The target was the ATP-dependent Clp protease adapter protein ClpS from Alphaproteobacteria.

Target sequence: MSDIDTKPQAVERTKTKQPPLYKVILLNDDYTPREFVVVVLKAVFRMTEEQSYRVMMTAHQLGVCVVATYTRDIAESKTTEANDMGRSAGHPLEFSTEPEE

Starting nanobody, numbered sequentially along the chain: EVQLVESGGRLVRTGGSLRLSCAASGRTSNIYEMGWFRQAPGKEREVVAAIGLRTGGTWHADFVKGRFTISRDNAKNTVYLQMNSLKPEDTAVYYCAAKTIGPGFTYVITYWGQGTQVTVSS

All structures and outcomes below were computed from models of the interface rather than measured.

## Trial 1: Gly56Lys + Thr58Tyr

Gly56Lys + Thr58Tyr was predicted to weaken binding relative to the starting design, which remained the parent. In the binder's CDR2, Gly56 had grazed target Glu94, and Thr58 the target's Gly90–Pro92 loop. The variant could not be placed reliably. Two bulky side chains may have crowded this edge, but neither could be blamed individually.

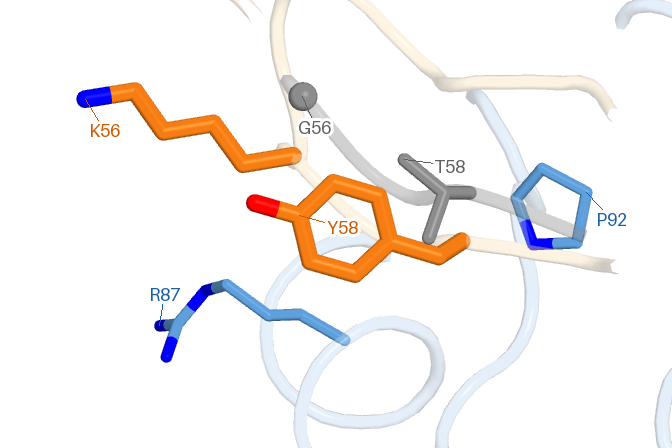
Gly56Lys + Thr58Tyr near target Arg87 and Pro92, with old side chains gray, new ones orange and target residues blue. These views use one predicted model apiece and draw its polar contacts as dashes; the text counts only contacts that most of the models share.

## Trial 2: Gly102Ser + Phe105Gly

With Gly102Ser + Phe105Gly, the complex was expected to form more readily, and this variant became the parent. In CDR3, Phe105 had rested against target Ile25 and Glu98, which glycine only brushed, while position 102 made no lasting contact before or after.

Binder Ile101 now packed against target Glu98, and the backbone of binder Gly104 hydrogen-bonded to target Lys23. Salt bridges from binder Arg54 and Lys99 to target Glu98 and Asp30, respectively, were lost. Removing the ring may have let the loop settle better, although the two edits were not separated.

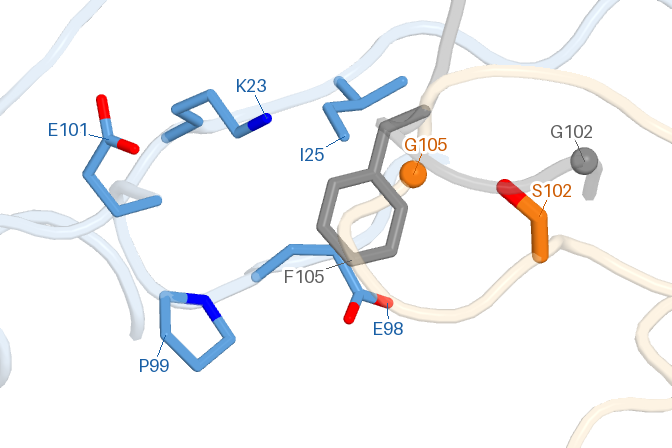
Gly102Ser + Phe105Gly near target Lys23, Ile25 and Glu98.

## Trial 3: Tyr32Arg + Thr55Leu

Tyr32Arg + Thr55Leu severely compromised predicted affinity and was dropped. Tyr32 in CDR1 had packed against target Leu27 and Glu94. Thr55 in CDR2 had lain against target Asn83 and hydrogen-bonded to Glu94 through both backbone and side chain. No dependable pose emerged. Leucine lacks the hydroxyl, and arginine would bring a charge beside a hydrophobic residue, so either edit could have hurt.

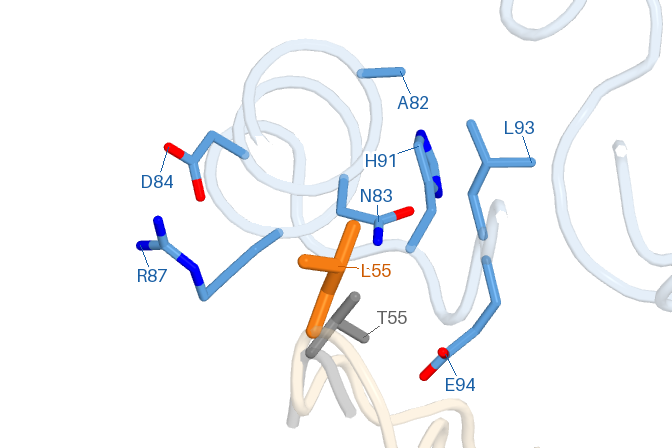
Thr55Leu, with the variant laid onto the parent's pose, near target Asn83, Arg87 and Glu94.

## Trial 4: Thr55Ile + Gly105Ile

The Thr55Ile + Gly105Ile variant was expected to bind far more weakly than the parent, which was kept. Its position on the target was uncertain. Isoleucine is branched like threonine but could not supply the side-chain hydrogen bond to target Glu94. The other edit returned bulk to CDR3 near target Ile25, which may have added to the cost.

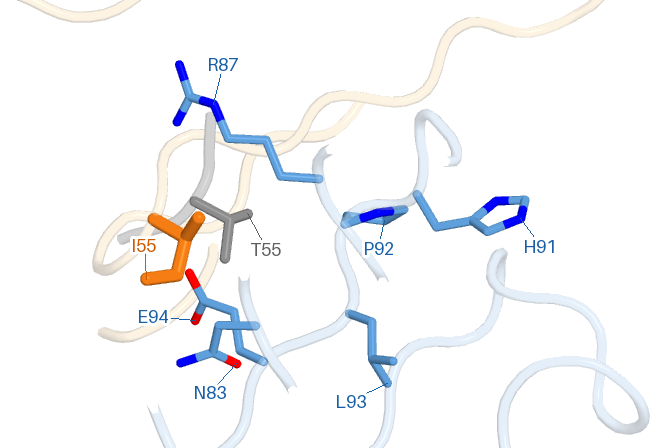
Thr55Ile near target Asn83, Arg87 and Glu94.

## Trial 5: Thr55Ser

The edit was Thr55Ser, and the binder's modelled hold became much tighter, making this the new parent. Serine kept the packing against target Asn83 and the hydrogen bonds to Glu94, though it no longer packed against that glutamate. It added a hydrogen bond to the backbone of target Leu93, and its own backbone bonded to target Arg87. Shedding threonine's methyl group probably let the hydroxyl fit more closely into a cramped polar site.

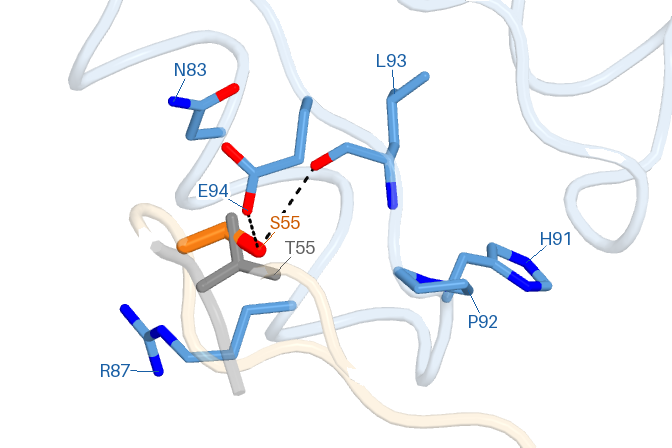
Thr55Ser near target Asn83, Arg87, Leu93 and Glu94.

## Trial 6: Glu33Gly + Thr110Glu

Glu33Gly + Thr110Glu was predicted to weaken binding greatly and was not kept. Binder Glu33 had only skimmed target Asn28, Asp29 and Tyr31. Glycine made no persistent contact, nor did either residue at CDR3 position 110. The contacts did not explain so large a loss.

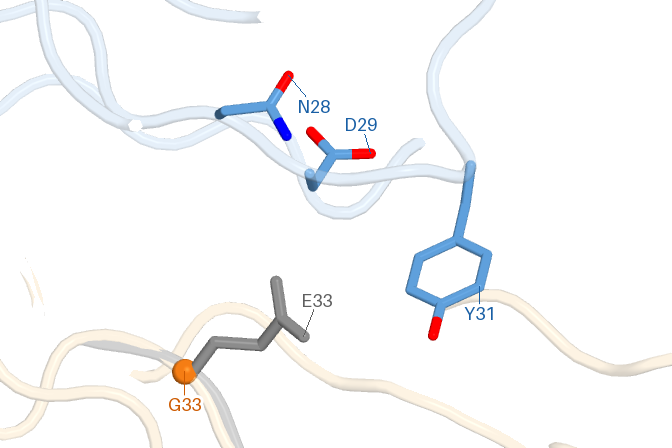
Glu33Gly near target Asn28, Asp29 and Tyr31.

## Trial 7: Tyr32Phe + Trp59Ile

With Tyr32Phe + Trp59Ile, the complex was expected to form much less readily, so the parent stood. Binder Phe32 still met target Leu27 and Glu94, and Ile59 in CDR2 still met target Tyr31 and Pro92. With the partners unchanged, the cost may have come from losing tyrosine's hydroxyl, tryptophan's broad face, or both.

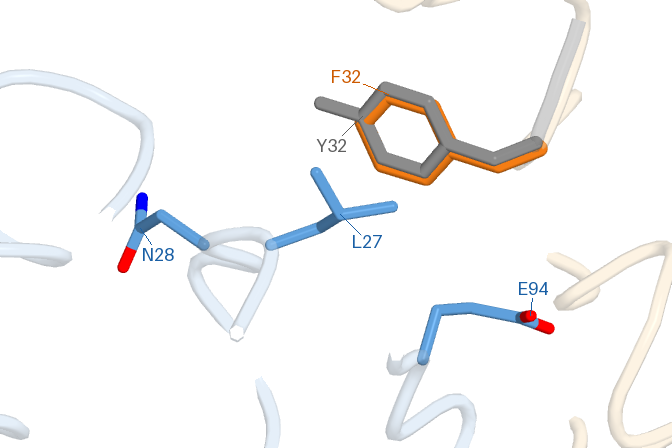
Tyr32Phe near target Leu27, Asn28 and Glu94.

## Trial 8: Ser55Asp

Ser55Asp sharply reduced computed affinity and was discarded. Binder Ser55 had hydrogen-bonded to target Arg87, Leu93 and Glu94, whereas the variant found no convincing placement. A charged aspartate side chain cannot donate a hydrogen bond as serine does, and it was probably both too large for the site and repelled by Glu94.

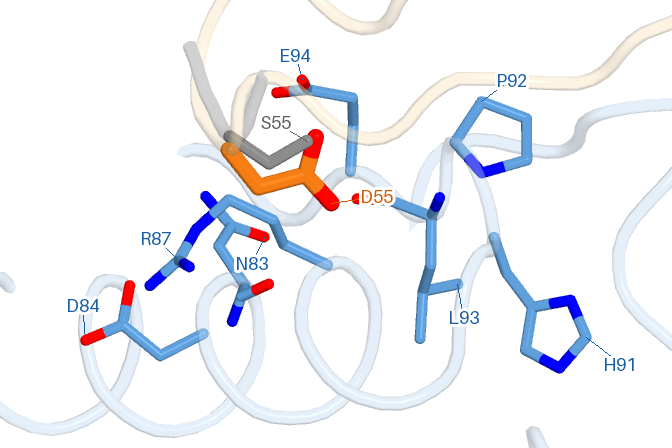
Ser55Asp, with the variant laid onto the parent's pose, near target Arg87, Leu93 and Glu94.

## Trial 9: Thr58Gln

The Thr58Gln variant was predicted to bind about as well as the parent and was not carried forward. Like threonine, glutamine made only glancing contact with target Gly90, His91 and Pro92. This edge of CDR2 apparently accepted a longer polar side chain without profiting from it.

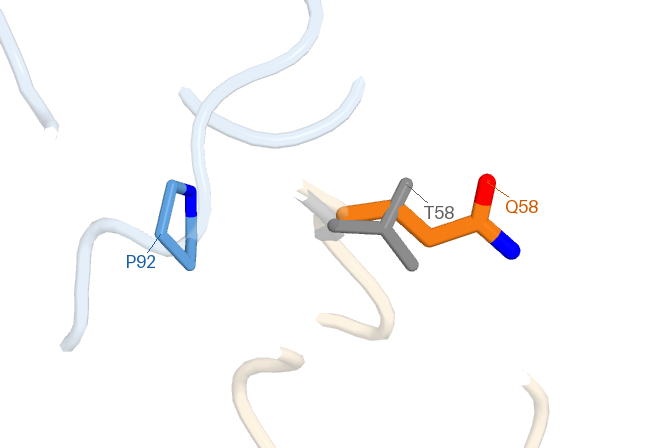
Thr58Gln near target Pro92.

## Trial 10: Gly52Asn + Gly105Val

The edits were Gly52Asn + Gly105Val, and the modelled hold became far looser, so both glycines stayed. Binder Gly52 had lightly touched target Pro92 and Glu94, as Gly105 had target Ile25, Val64 and Glu98. The variant gave no trustworthy complex. Either glycine may have allowed a close approach or a backbone shape that a side chain would hinder.

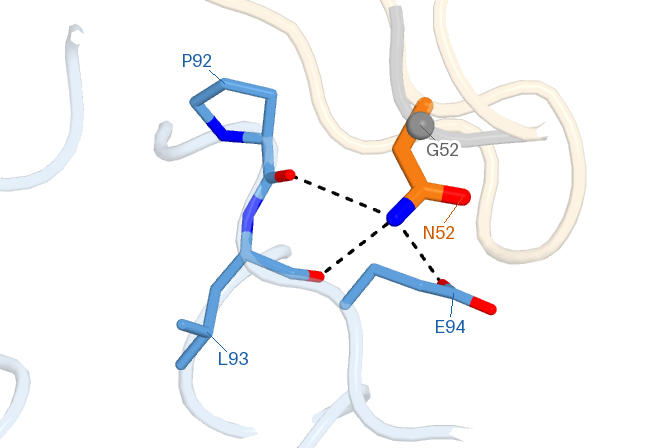
Gly52Asn near target Pro92, Leu93 and Glu94.

## Trial 11: Thr58Leu

Thr58Leu was predicted to weaken binding and was set aside. The faint contacts with the target's Gly90–Pro92 loop persisted and offered no explanation. Since glutamine had been tolerated, this binder position may prefer a polar side chain.

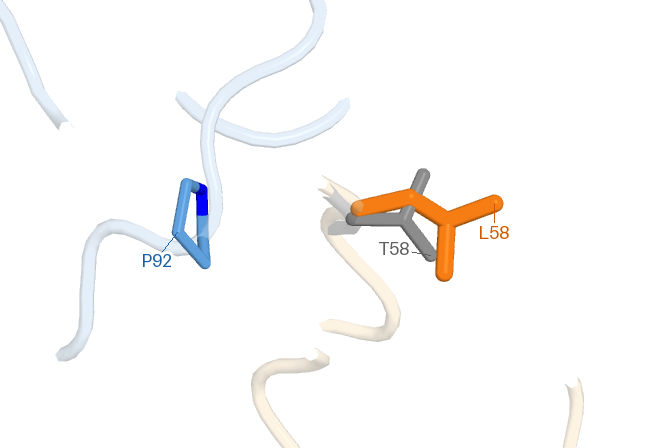
Thr58Leu near target Pro92.

## Trial 12: Trp59Ile

With Trp59Ile alone, the complex was expected to form less readily, and tryptophan was retained. Isoleucine still packed against target Tyr31 and Pro92, but probably covered their rings less well than a flat indole. Binder Tyr32 gained a hydrogen bond to the backbone of target Asn28, while binder Arg54 lost its bond to target Ser96. The penalty was smaller than in trial 7, suggesting that Tyr32Phe had contributed there.

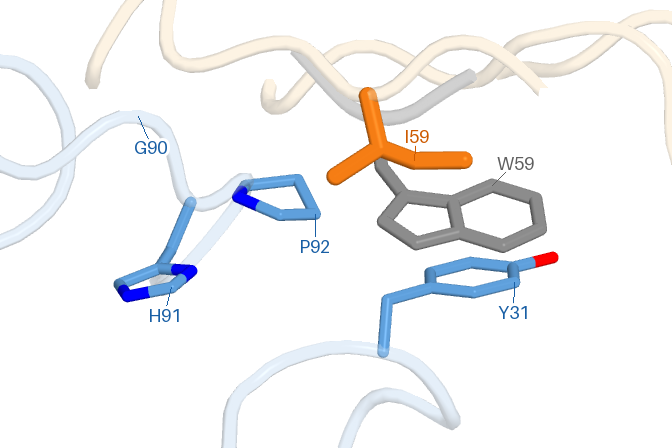
Trp59Ile near target Tyr31 and Pro92.

## Trial 13: Leu53Ile + Tyr107Ser

Leu53Ile + Tyr107Ser left predicted affinity essentially intact, and the parent was unchanged. Binder position 53 hydrogen-bonded to target Glu94 through its backbone, which isoleucine did as well. In CDR3, both tyrosine and serine at 107 merely grazed target Val64, so the ring seemed to add little.

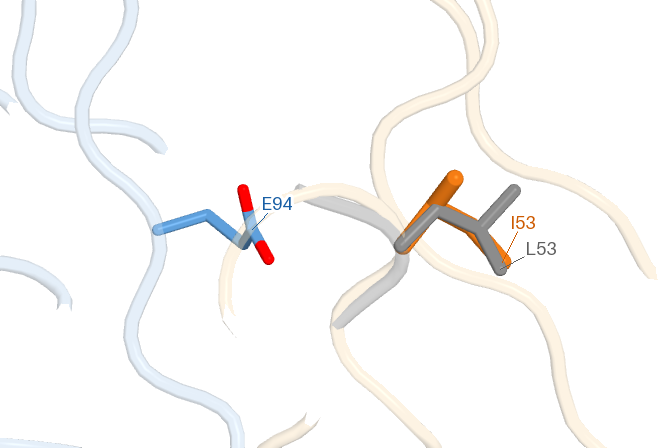
Leu53Ile near target Glu94.

## Trial 14: Gly52Ser + Gly105Phe

The Gly52Ser + Gly105Phe variant was expected to bind much more weakly than the parent and was rejected. Both new side chains made firmer contacts than the glycines had: Ser52 packed against target Pro92 and hydrogen-bonded to Glu94, and Phe105 lay against target Ile25 and Glu98. Binder Arg54 also gained a salt bridge to target Glu94, and binder Ile101 reached target Val64.

However, the backbones of binder Leu53, Arg54 and Ser55 all lost their hydrogen bonds to Glu94. Ser52 may have displaced the glutamate from that cradle, though Phe105 could have shared the blame.

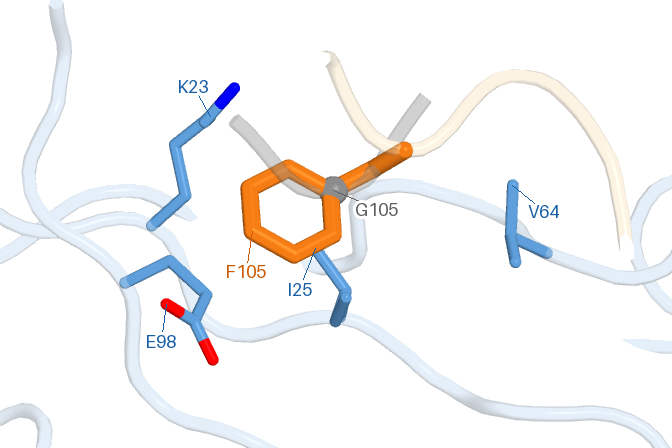
Gly105Phe near target Lys23, Ile25, Val64 and Glu98.

## Trial 15: Leu53Ile + Val108Thr

The edits were Leu53Ile + Val108Thr, and the modelled hold tightened, giving a new parent. Binder Ile53 preserved the backbone bond to target Glu94. In CDR3, Val108 had packed against target Gly63, whereas threonine only brushed target Leu27, Gly63 and Val64. Leu53Ile had been part of a neutral pair in trial 13, which hinted at Val108Thr as the source, but neither was tried alone and the contacts did not account for the gain.

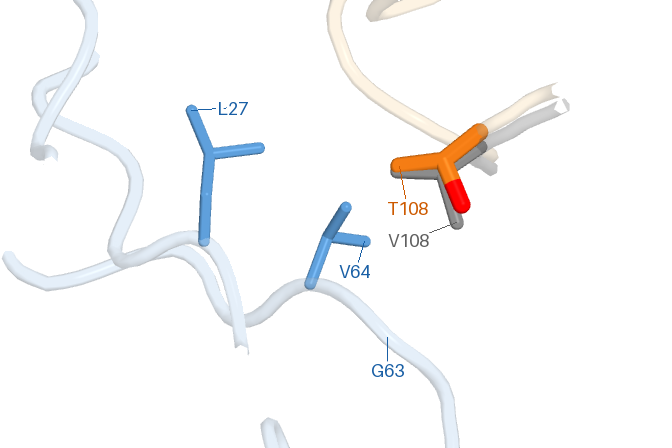
Val108Thr near target Leu27, Gly63 and Val64.

## Trial 16: Tyr32Ser + Ile53Asn

Tyr32Ser + Ile53Asn was predicted to weaken binding severely and was not adopted. Binder Ser32 hardly reached target Leu27 and Glu94, where tyrosine had packed, while Asn53 kept the backbone bond to Glu94. Binder Arg54 traded its bond to target Ser96 for a salt bridge to Glu76 and packing against Glu94. Target Glu98 lost its packing with binder Ile101 and bonded to the backbone of Gly104. Loss of the aromatic ring was a plausible cause, though not an isolated one.

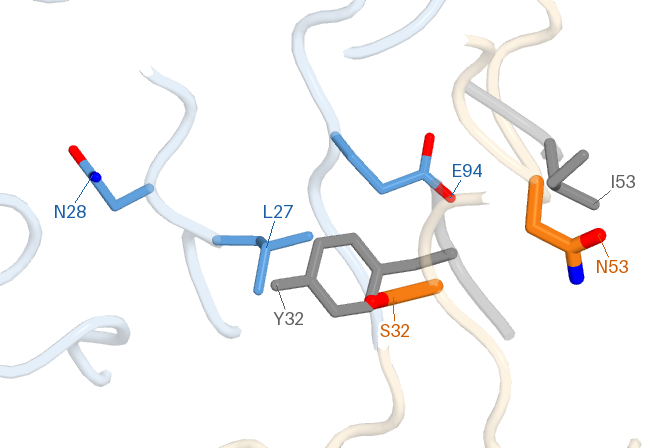
Tyr32Ser + Ile53Asn near target Leu27, Asn28 and Glu94.

## The final design

The best design came from trial 15 and carried Leu53Ile + Thr55Ser + Gly102Ser + Phe105Gly + Val108Thr. It was predicted to bind far better than the starting nanobody, with a confidently modelled interface.

Final sequence: EVQLVESGGRLVRTGGSLRLSCAASGRTSNIYEMGWFRQAPGKEREVVAAIGIRSGGTWHADFVKGRFTISRDNAKNTVYLQMNSLKPEDTAVYYCAAKTISPGGTYTITYWGQGTQVTVSS

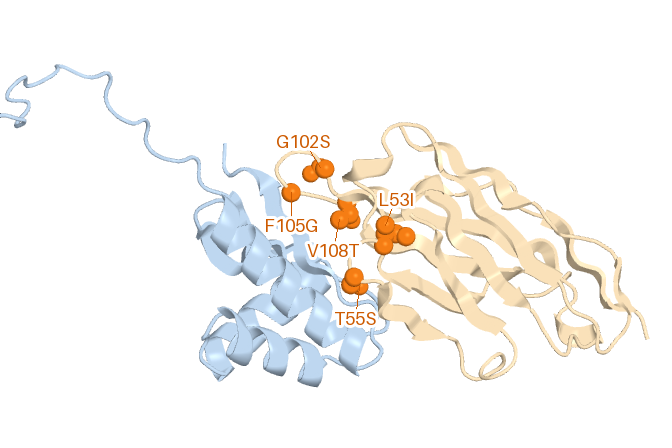
The whole final complex, with the target pale blue, the binder pale orange and side chains that differ from the start as orange spheres.

## What the target wanted

The predictions favored a binder that cradled target Glu94 with the backbone of CDR2 residues 53–55. Position 55 did best with a small hydroxyl side chain: serine far outdid threonine, while aspartate, and pairs containing leucine or isoleucine there, fared badly.

Around that center, the models preferred aromatic residues, with binder Tyr32 against target Leu27 and Glu94, and binder Trp59 against target Tyr31 and Pro92. Binder Val47 and Ala50 also met Tyr31 but were never varied. In CDR3, the favored arrangement had glycine at 105, Ile101 packed against target Ile25, Leu27 and Glu98, and the Gly104 backbone bonded to target Lys23.

The predictions argued against hydrophobic bulk at binder position 58 and against replacing Gly52 or Gly105, although those glycines were only changed in paired edits. Extra side-chain contacts brought no predicted benefit when the backbone hydrogen bonds to target Glu94 were lost.